Q: The target is Small basic protein, from bacteria.

Target sequence: MGRNKKLRKRVAGLEEQITLHRAKIAHERMESAPDRQLLRKWAKDITVWEKQIARLKAKLPGKGEKK

Starting minibinder: NSMSEIILYDFYLFLEALVELLEEARELREKGEDAEETEEDIEEYLENIAFEYKLVEKRDPEEARKAKEKALEAVKRHSPDGKSYEKLKKALNQ

Folding the sequences together gives this model.
Amino acid sequence: MGRNKKLRKRVAGLEEQITLHRAKIAHERMESAPDRQLLRKWAKDITVWEKQIARLKAKLPGKGEKK
Amino acid sequence: NSMSEIILYDFYLFLEALVELLEEARELREKGEDAEETEEDIEEYLENIAFEYKLVEKRDPEEARKAKEKALEAVKRHSPDGKSYEKLKKALNQ
């Protein structure tokens, strides 16, 4: 598998984990006594992964760069 | 679609990503390339897997036992010096 395919797979996996974390956060916020430390941890995870996604995407060739 | 199902699915996604990172780190080291960034990601995922495991264990101990066995087996296969395997084993048995 080429380098670009591996990078895209990694990005897609991170995006799926972000989606699941957002679902967990929404579910926890609906509880009568939400766990604030858990919400902070999951929000931090999302922030970390958004930065990783940006870094990985910068390694991929862009359509505009070939022109 | 319960919180327990979401957390269990998320745990297995973490495991898949961890295995891929372990493979990447090994490939980089075999090429003589810098694996430091990948190894930092591995450490982050070991912490995340351990955190999410506690949530699985609290909600469904039987599924947690199965998930732990699968995780340790997969990581052992991809941890030739045993370091990531031993870290995961310690974290999941706390």
């Amino acid at each position: 598998m080429g380098r670009n395919k591996k990078l895209r797979k990694r990005v897609a996996g991170l995006e799926e984990q972000i989606t699941l974390h957002r679902a967990k956060i929404a579910h926890e916020r609906m509880e009568s006594a939400p766990d604030r430390q858990l919400l902070r941890k999951w929000a931090k995870d999302i922030t970390v992964w958004e930065k990783q996604i940006a870094r990985l995407k910068a390694k991929l060739p862009g359509k505009g760069e070939k022109k | 679609n319960s919180m327990s199902e979401i957390i269990l699915y998320d745990f297995y996604l973490f495991l898949e990503a961890l295995v891929e990172l372990l493979e990447e780190a090994r490939e980089l080291r075999e090429k003589g390339e810098d694996a430091e960034e990948t190894e930092e990601d591995i450490e982050e995922y070991l912490e995340n897997i351990a955190f999410e495991y506690k949530l699985v264990e609290k909600r469904d101990p039987e599924e947690a036992r199965k998930a732990k066995e699968k995780a340790l087996e997969a990581v052992k296969r991809h941890s030739p010096d045993g370091k990531s395997y031993e870290k995961l084993k310690k974290a999941l048995n706390q």

A: All the structures and outcomes discussed here are computed predictions, not laboratory measurements.

Q: What does the first step, Ile6→Phe with Phe14→Leu in the binder's first helix, do?

A: It is predicted to diminish binding sharply. Ile6 originally rests against the target's Leu20 and Lys24, and Phe14 against its Gln17, His21 and Trp49. The variant cannot be placed reliably, so its contacts offer no explanation. The starting design remains the current lead.

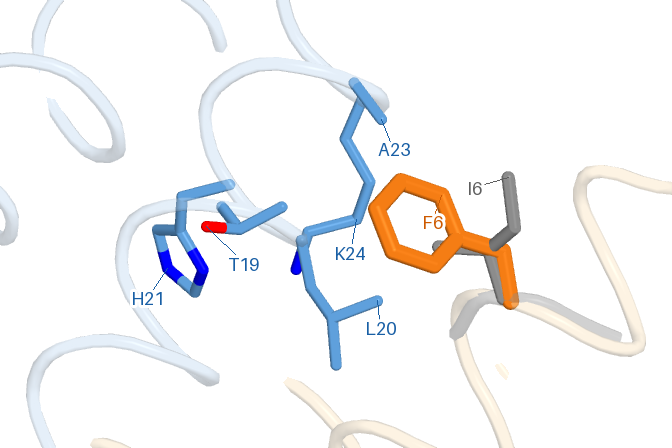
Ile6→Phe, overlaid on the earlier pose near target Leu20 and Lys24, with the old side chain gray, the new one orange and target residues blue. Here and below, any dashes link polar atoms that lie close in one sampled model; the description keeps to bonds found in a majority of the models.

Q: What about Asp10→Arg, in the same helix?

A: Predicted binding is far weaker, and the edit is dropped. Asp10 touches target Leu20, hydrogen-bonds to His21 and forms a salt bridge with Lys24. No dependable pose emerges with arginine, whose positive charge probably repels that lysine.

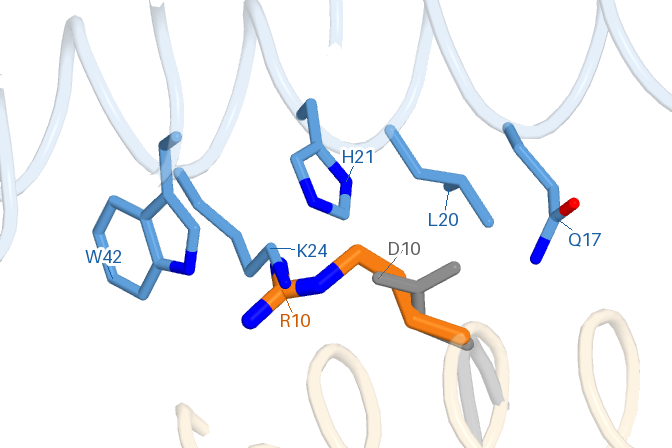
Asp10→Arg, overlaid on the earlier pose near target Leu20, His21 and Lys24.

Q: And Ala17→Asn with Asp41→Gln, one in each of the first two helices?

A: This pair is predicted to bind better and becomes the current lead. Ala17 only grazes target Arg10, whereas Asn17 hydrogen-bonds to target Gln17. Binder position 41 exchanges a salt bridge with target Arg55 for a hydrogen bond to Arg10. Neutral amides seem to suit this polar patch, though neither edit can be credited alone.

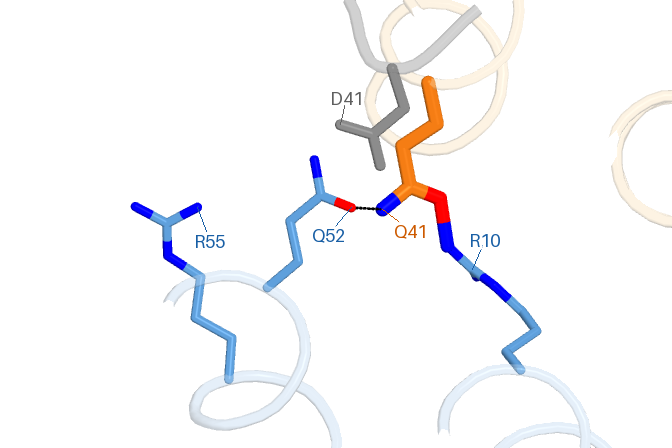
Asp41→Gln with target Arg10, Gln52 and Arg55.

Q: How do Ile7→His and Gln41→Phe fare?

A: They are predicted to bind much worse, so neither stays. Ile7 leans on target Lys24, while histidine only brushes it and Trp42. Phe41 lies against target Gln52 but cannot keep the hydrogen bond to Arg10. Either loss could matter.

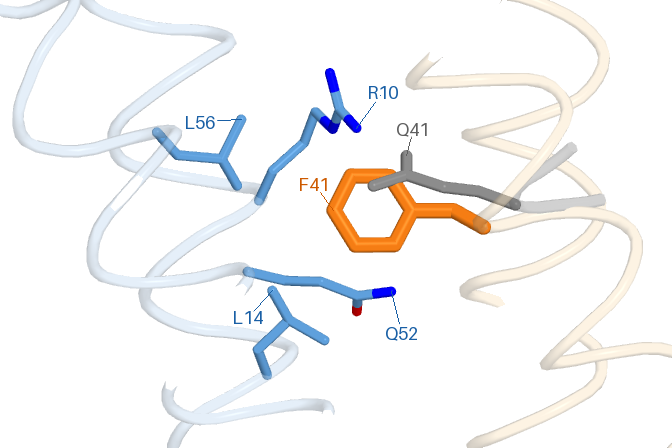
Gln41→Phe with target Arg10 and Gln52.

Q: What happens with Ile6→Val and, in the second helix, Glu44→Phe?

A: Predicted binding is about the same, and the current lead stands. Ile6 now sits against target Ala23, Lys24 and His27, which the shorter valine scarcely reaches. Phe44 replaces hydrogen bonds to target Trp49 and Gln52 with packing against Asp45, Val48 and Trp49. The gains and losses may cancel.

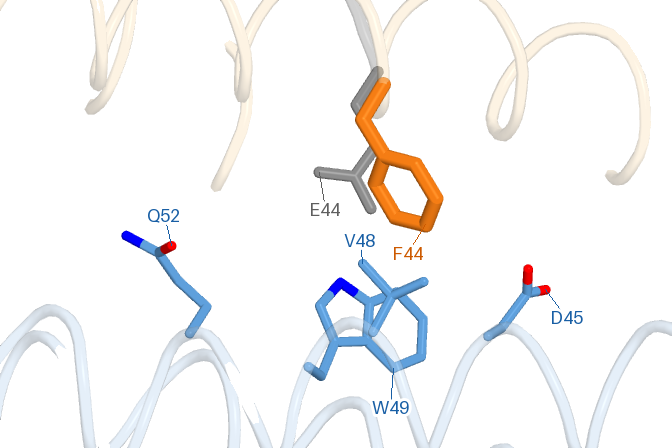
Glu44→Phe with target Asp45, Val48, Trp49 and Gln52.

Q: And Tyr9→His, in the first helix?

A: It leaves predicted binding essentially unchanged, and tyrosine stays. Histidine loses the hydrogen bond to target Glu16 but still covers Leu20, suggesting that this bond adds little.

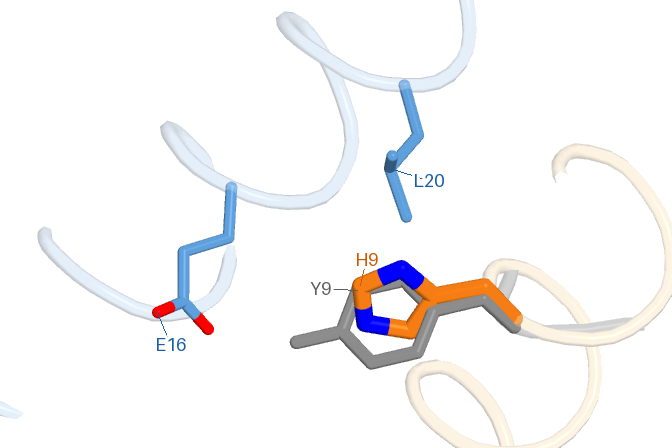
Tyr9→His with target Glu16 and Leu20.

Q: What comes of Met3→Tyr with Asn17→Ser?

A: The step is predicted to diminish binding greatly and is discarded. Met3 lies along target Lys24, His27 and Glu28, but Tyr3 meets Leu38 instead, with the binder in a different pose. The shorter Ser17 loses the hydrogen bond to target Gln17 and finds no lasting partner. The two effects cannot be separated.

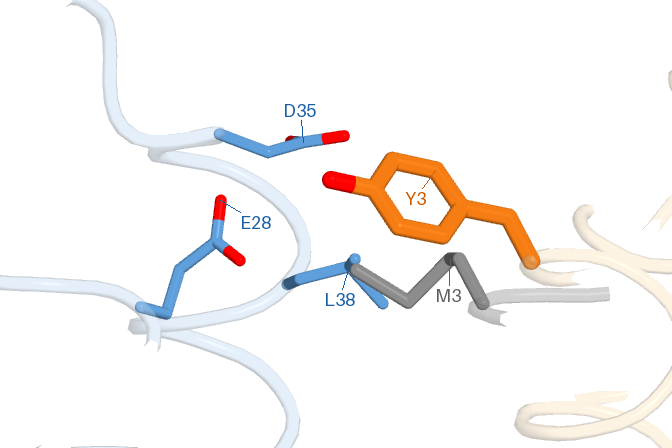
Met3→Tyr with target Glu28, Asp35 and Leu38, the old binder overlaid on the new pose.

Q: How about Phe14→Pro and Glu20→Thr, both in the first helix?

A: Predicted binding is weaker, so both are left behind. Pro14 keeps contact with target Gln17 but loses His21 and Trp49, and proline may also strain the helix. Thr20 gives up the salt bridge to target Lys9 and merely skims Arg10.

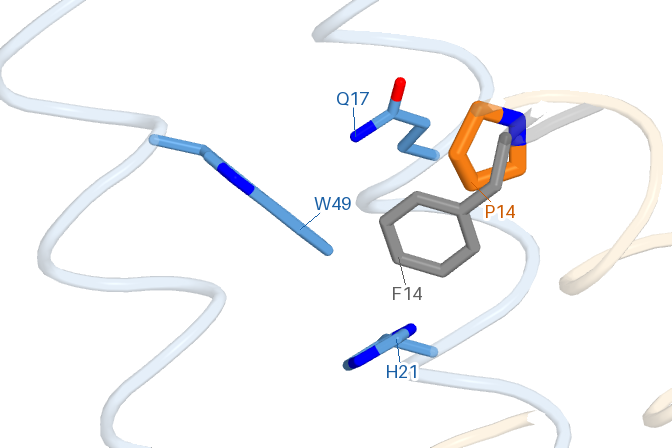
Phe14→Pro with target Gln17, His21 and Trp49.

Q: What does Leu13→Tyr do?

A: The variant is predicted to bind far worse, and leucine stays. From the first helix, Leu13 nestles against target Glu16, Gln17 and Leu20. Tyrosine touches Gln17 and Trp49 instead, perhaps because its rigid ring fits poorly beside Glu16 and Leu20.

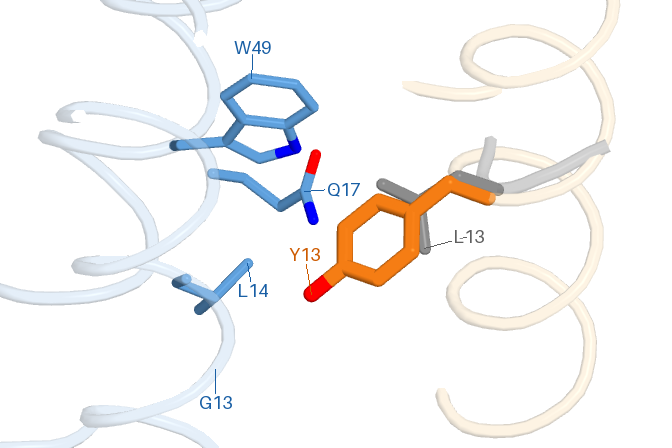
Leu13→Tyr with target Gln17 and Trp49, the old binder overlaid on the new pose.

Q: And Glu20→Asp with Glu52→Leu?

A: Predicted binding is much weaker, and the pair is set aside. Binder Glu20 forms a salt bridge with target Lys9. Glu52, in the second helix, forms another with target Lys24 and hydrogen-bonds to Trp42. The variant's placement is too uncertain to interpret, but aspartate has less reach, and leucine can make neither polar interaction.

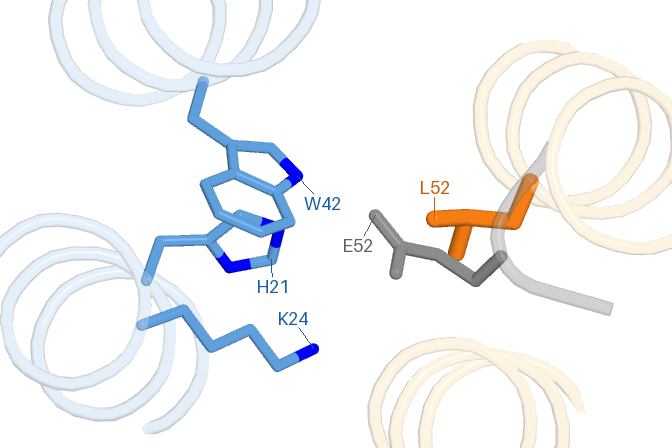
Glu52→Leu with target His21, Lys24 and Trp42.

Q: What about Leu13→Arg?

A: It is predicted to bind about equally well and is not adopted. Arginine keeps leucine's packing against target Glu16 and Leu20 and adds a salt bridge to Glu16. Lost contacts may offset that: it leaves target Gln17, and binder Phe14 leaves target His21.

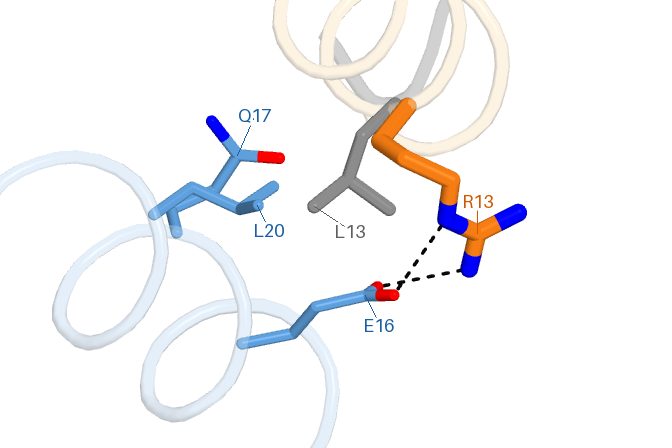
Leu13→Arg with target Glu16, Gln17 and Leu20.

Q: How do Leu13→Glu and Glu52→Asp fare together?

A: They are predicted to diminish binding severely, so the current lead holds. Glu13 retains only target Gln17, possibly repelled by Glu16. Asp52 loses target Lys24 and Trp42 and pairs with Lys41, still near the like-charged Asp45. The binder shifts, and its Met3 leaves target Lys24, His27 and Glu28.

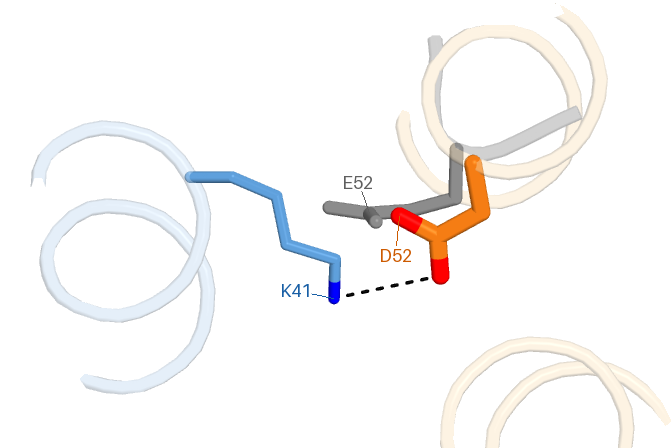
Glu52→Asp with target Lys41, the old binder overlaid on the new pose.

Q: And Glu52→Asn alone?

A: Predicted binding is far weaker, so glutamate stays. The shorter, neutral asparagine hardly reaches target Lys24, losing both that salt bridge and the hydrogen bond to Trp42. This isolated edit suggests that glutamate's reach and charge are valuable despite the nearby target Asp45.

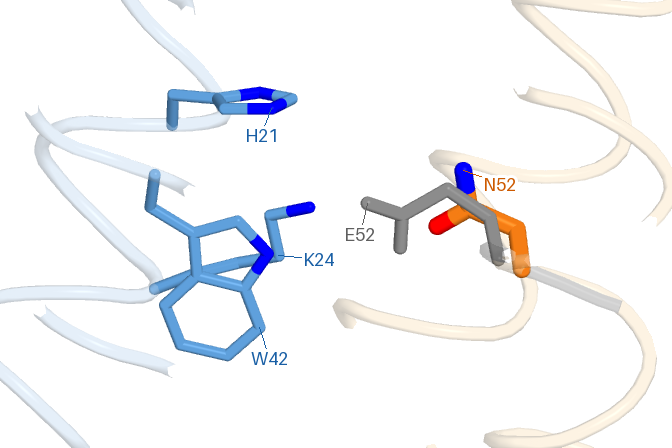
Glu52→Asn with target His21, Lys24 and Trp42.

Q: What does Asp10→Glu do?

A: It is predicted to boost binding, giving a new current lead. Glutamate keeps the contact with target Leu20 and the salt bridge to Lys24, adds packing along that lysine, and hydrogen-bonds to His21 where aspartate, in the preceding lead, bonds to Gln17. Binder Tyr45 picks up target Gln17. The extra methylene probably places the same charge more comfortably.

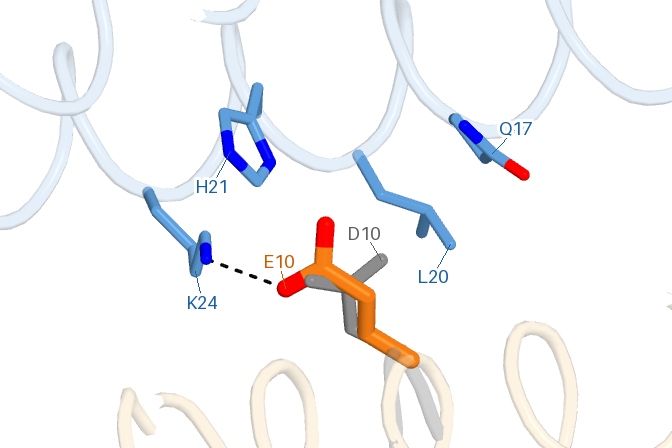
Asp10→Glu with target Gln17, Leu20, His21 and Lys24.

Q: What about Leu13→Val with Tyr45→Leu in the second helix?

A: Predicted binding is stronger, and both edits carry forward. Val13 touches target Glu16 and Leu20, where leucine by this stage touches Glu16 and Gln17. Leu45 surrenders hydrogen bonds to target Arg10 and Gln17, while binder Asn17 gains packing and a backbone hydrogen bond at target Gly13. Smaller side chains may let the helices settle closer, though neither edit is isolated.

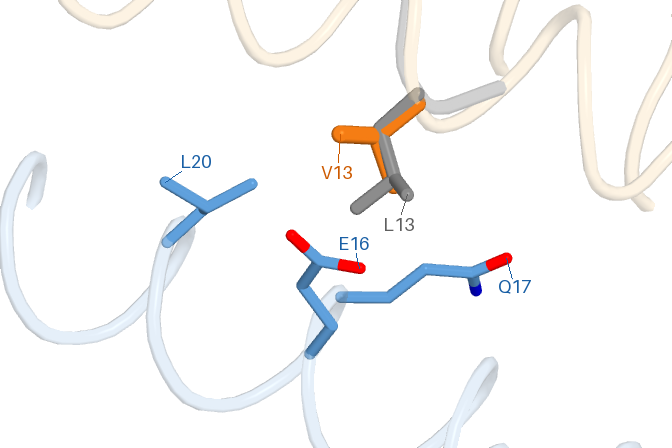
Leu13→Val with target Glu16, Gln17 and Leu20.

Q: And Glu37→Arg with Phe51→Met, both in the second helix?

A: This variant is predicted to bind much worse and is dropped. Glu37 forms salt bridges with target Arg55 and Lys59, and Phe51 covers target Leu38 and Lys41. Charge reversal beside two basic residues is a plausible cause, but there is no trustworthy pose to support it.

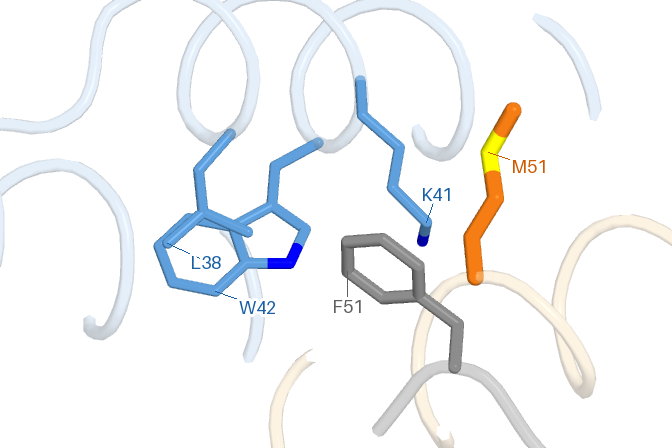
Phe51→Met with target Leu38, Lys41 and Trp42.

Q: What follows from Leu45→Ile and Asn48→Val?

A: Predicted binding is far weaker, and neither is kept. Binder position 45 goes from brushing target Gln17 to brushing Val48 and Gln52. The binder's new Val48 lacks asparagine's hydrogen bond to target Lys41, and the pose shifts, displacing binder Met3. Both new side chains branch near the backbone, which may suit this helix poorly.

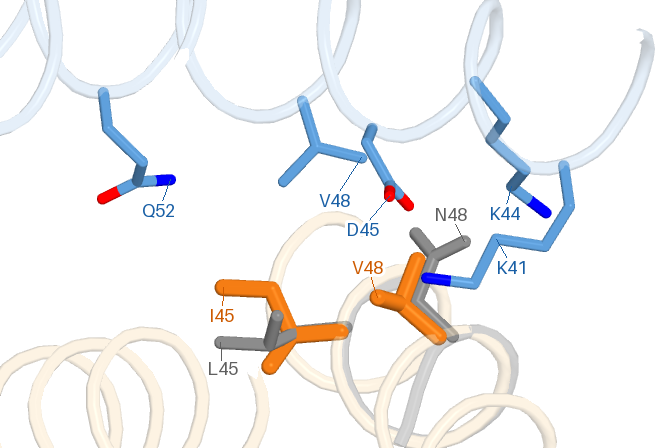
Leu45→Ile and Asn48→Val with target Lys41, Asp45, Val48 and Gln52, the old binder overlaid on the new pose.

Q: And Phe14→Leu by itself?

A: It is predicted to boost binding and joins the current lead. Leucine keeps target Gln17 but releases Trp49. Binder Asn48 now lies against that tryptophan and hydrogen-bonds to target Asp45 instead of Lys41, while binder Gln41 regains its bond to target Arg10. Removing the ring may make room for the second helix. This casts suspicion on Ile6→Phe in the first step, although the surrounding sequence has since changed.

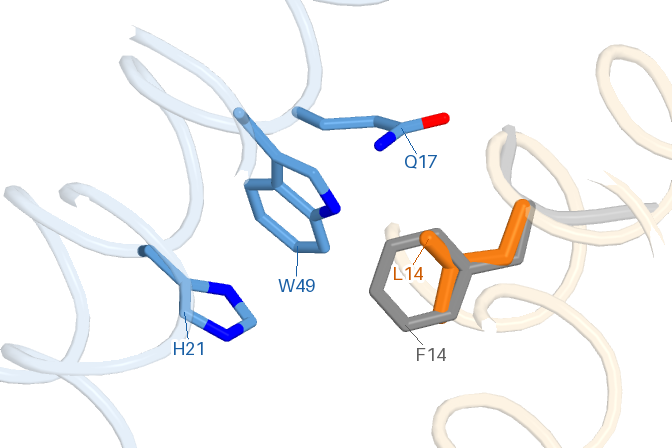
Phe14→Leu with target Gln17, His21 and Trp49.

Q: Which design comes out best overall?

A: The current lead, which is predicted to bind far better than the start and has a confidently modelled interface. It carries Asp10→Glu, Leu13→Val, Phe14→Leu, Ala17→Asn, Asp41→Gln and Tyr45→Leu.

Final sequence: NSMSEIILYEFYVLLENLVELLEEARELREKGEDAEETEEQIEELLENIAFEYKLVEKRDPEEARKAKEKALEAVKRHSPDGKSYEKLKKALNQ

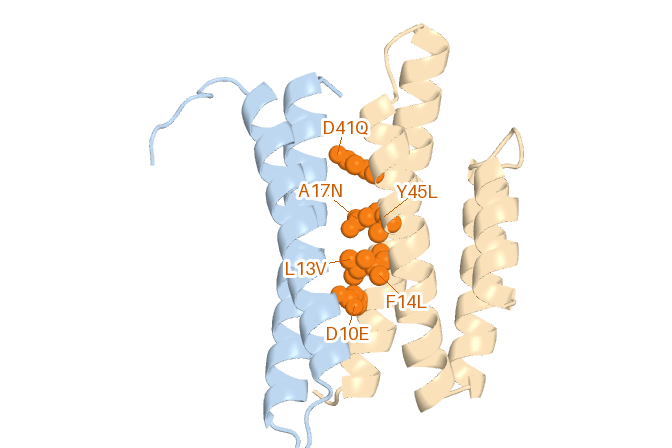
The final complex, with the target pale blue, the binder pale orange and side chains that differ from the start as orange spheres.

Q: What does this target want from a binder?

A: The predictions favor glutamates at binder positions 10 and 52, both pairing with target Lys24 and hydrogen-bonding to His21 and Trp42, respectively. Further acids at binder positions 20, 27 and 37 meet the target's basic side chains. In the middle, they favor modest aliphatic residues at 13, 14 and 45 and hydrogen-bonding amides at 17, 41 and 48, while binder Met3, Phe51 and Leu55 supply packing at one end. Several of these preferences rest on paired edits or on contacts alone.

The predictions argue against a positive charge at binder position 10, a shorter or neutral side chain at 52 and tyrosine at 13. Less certainly, they disfavor phenylalanine at 6 or 41, proline at 14 and charge reversal at 37.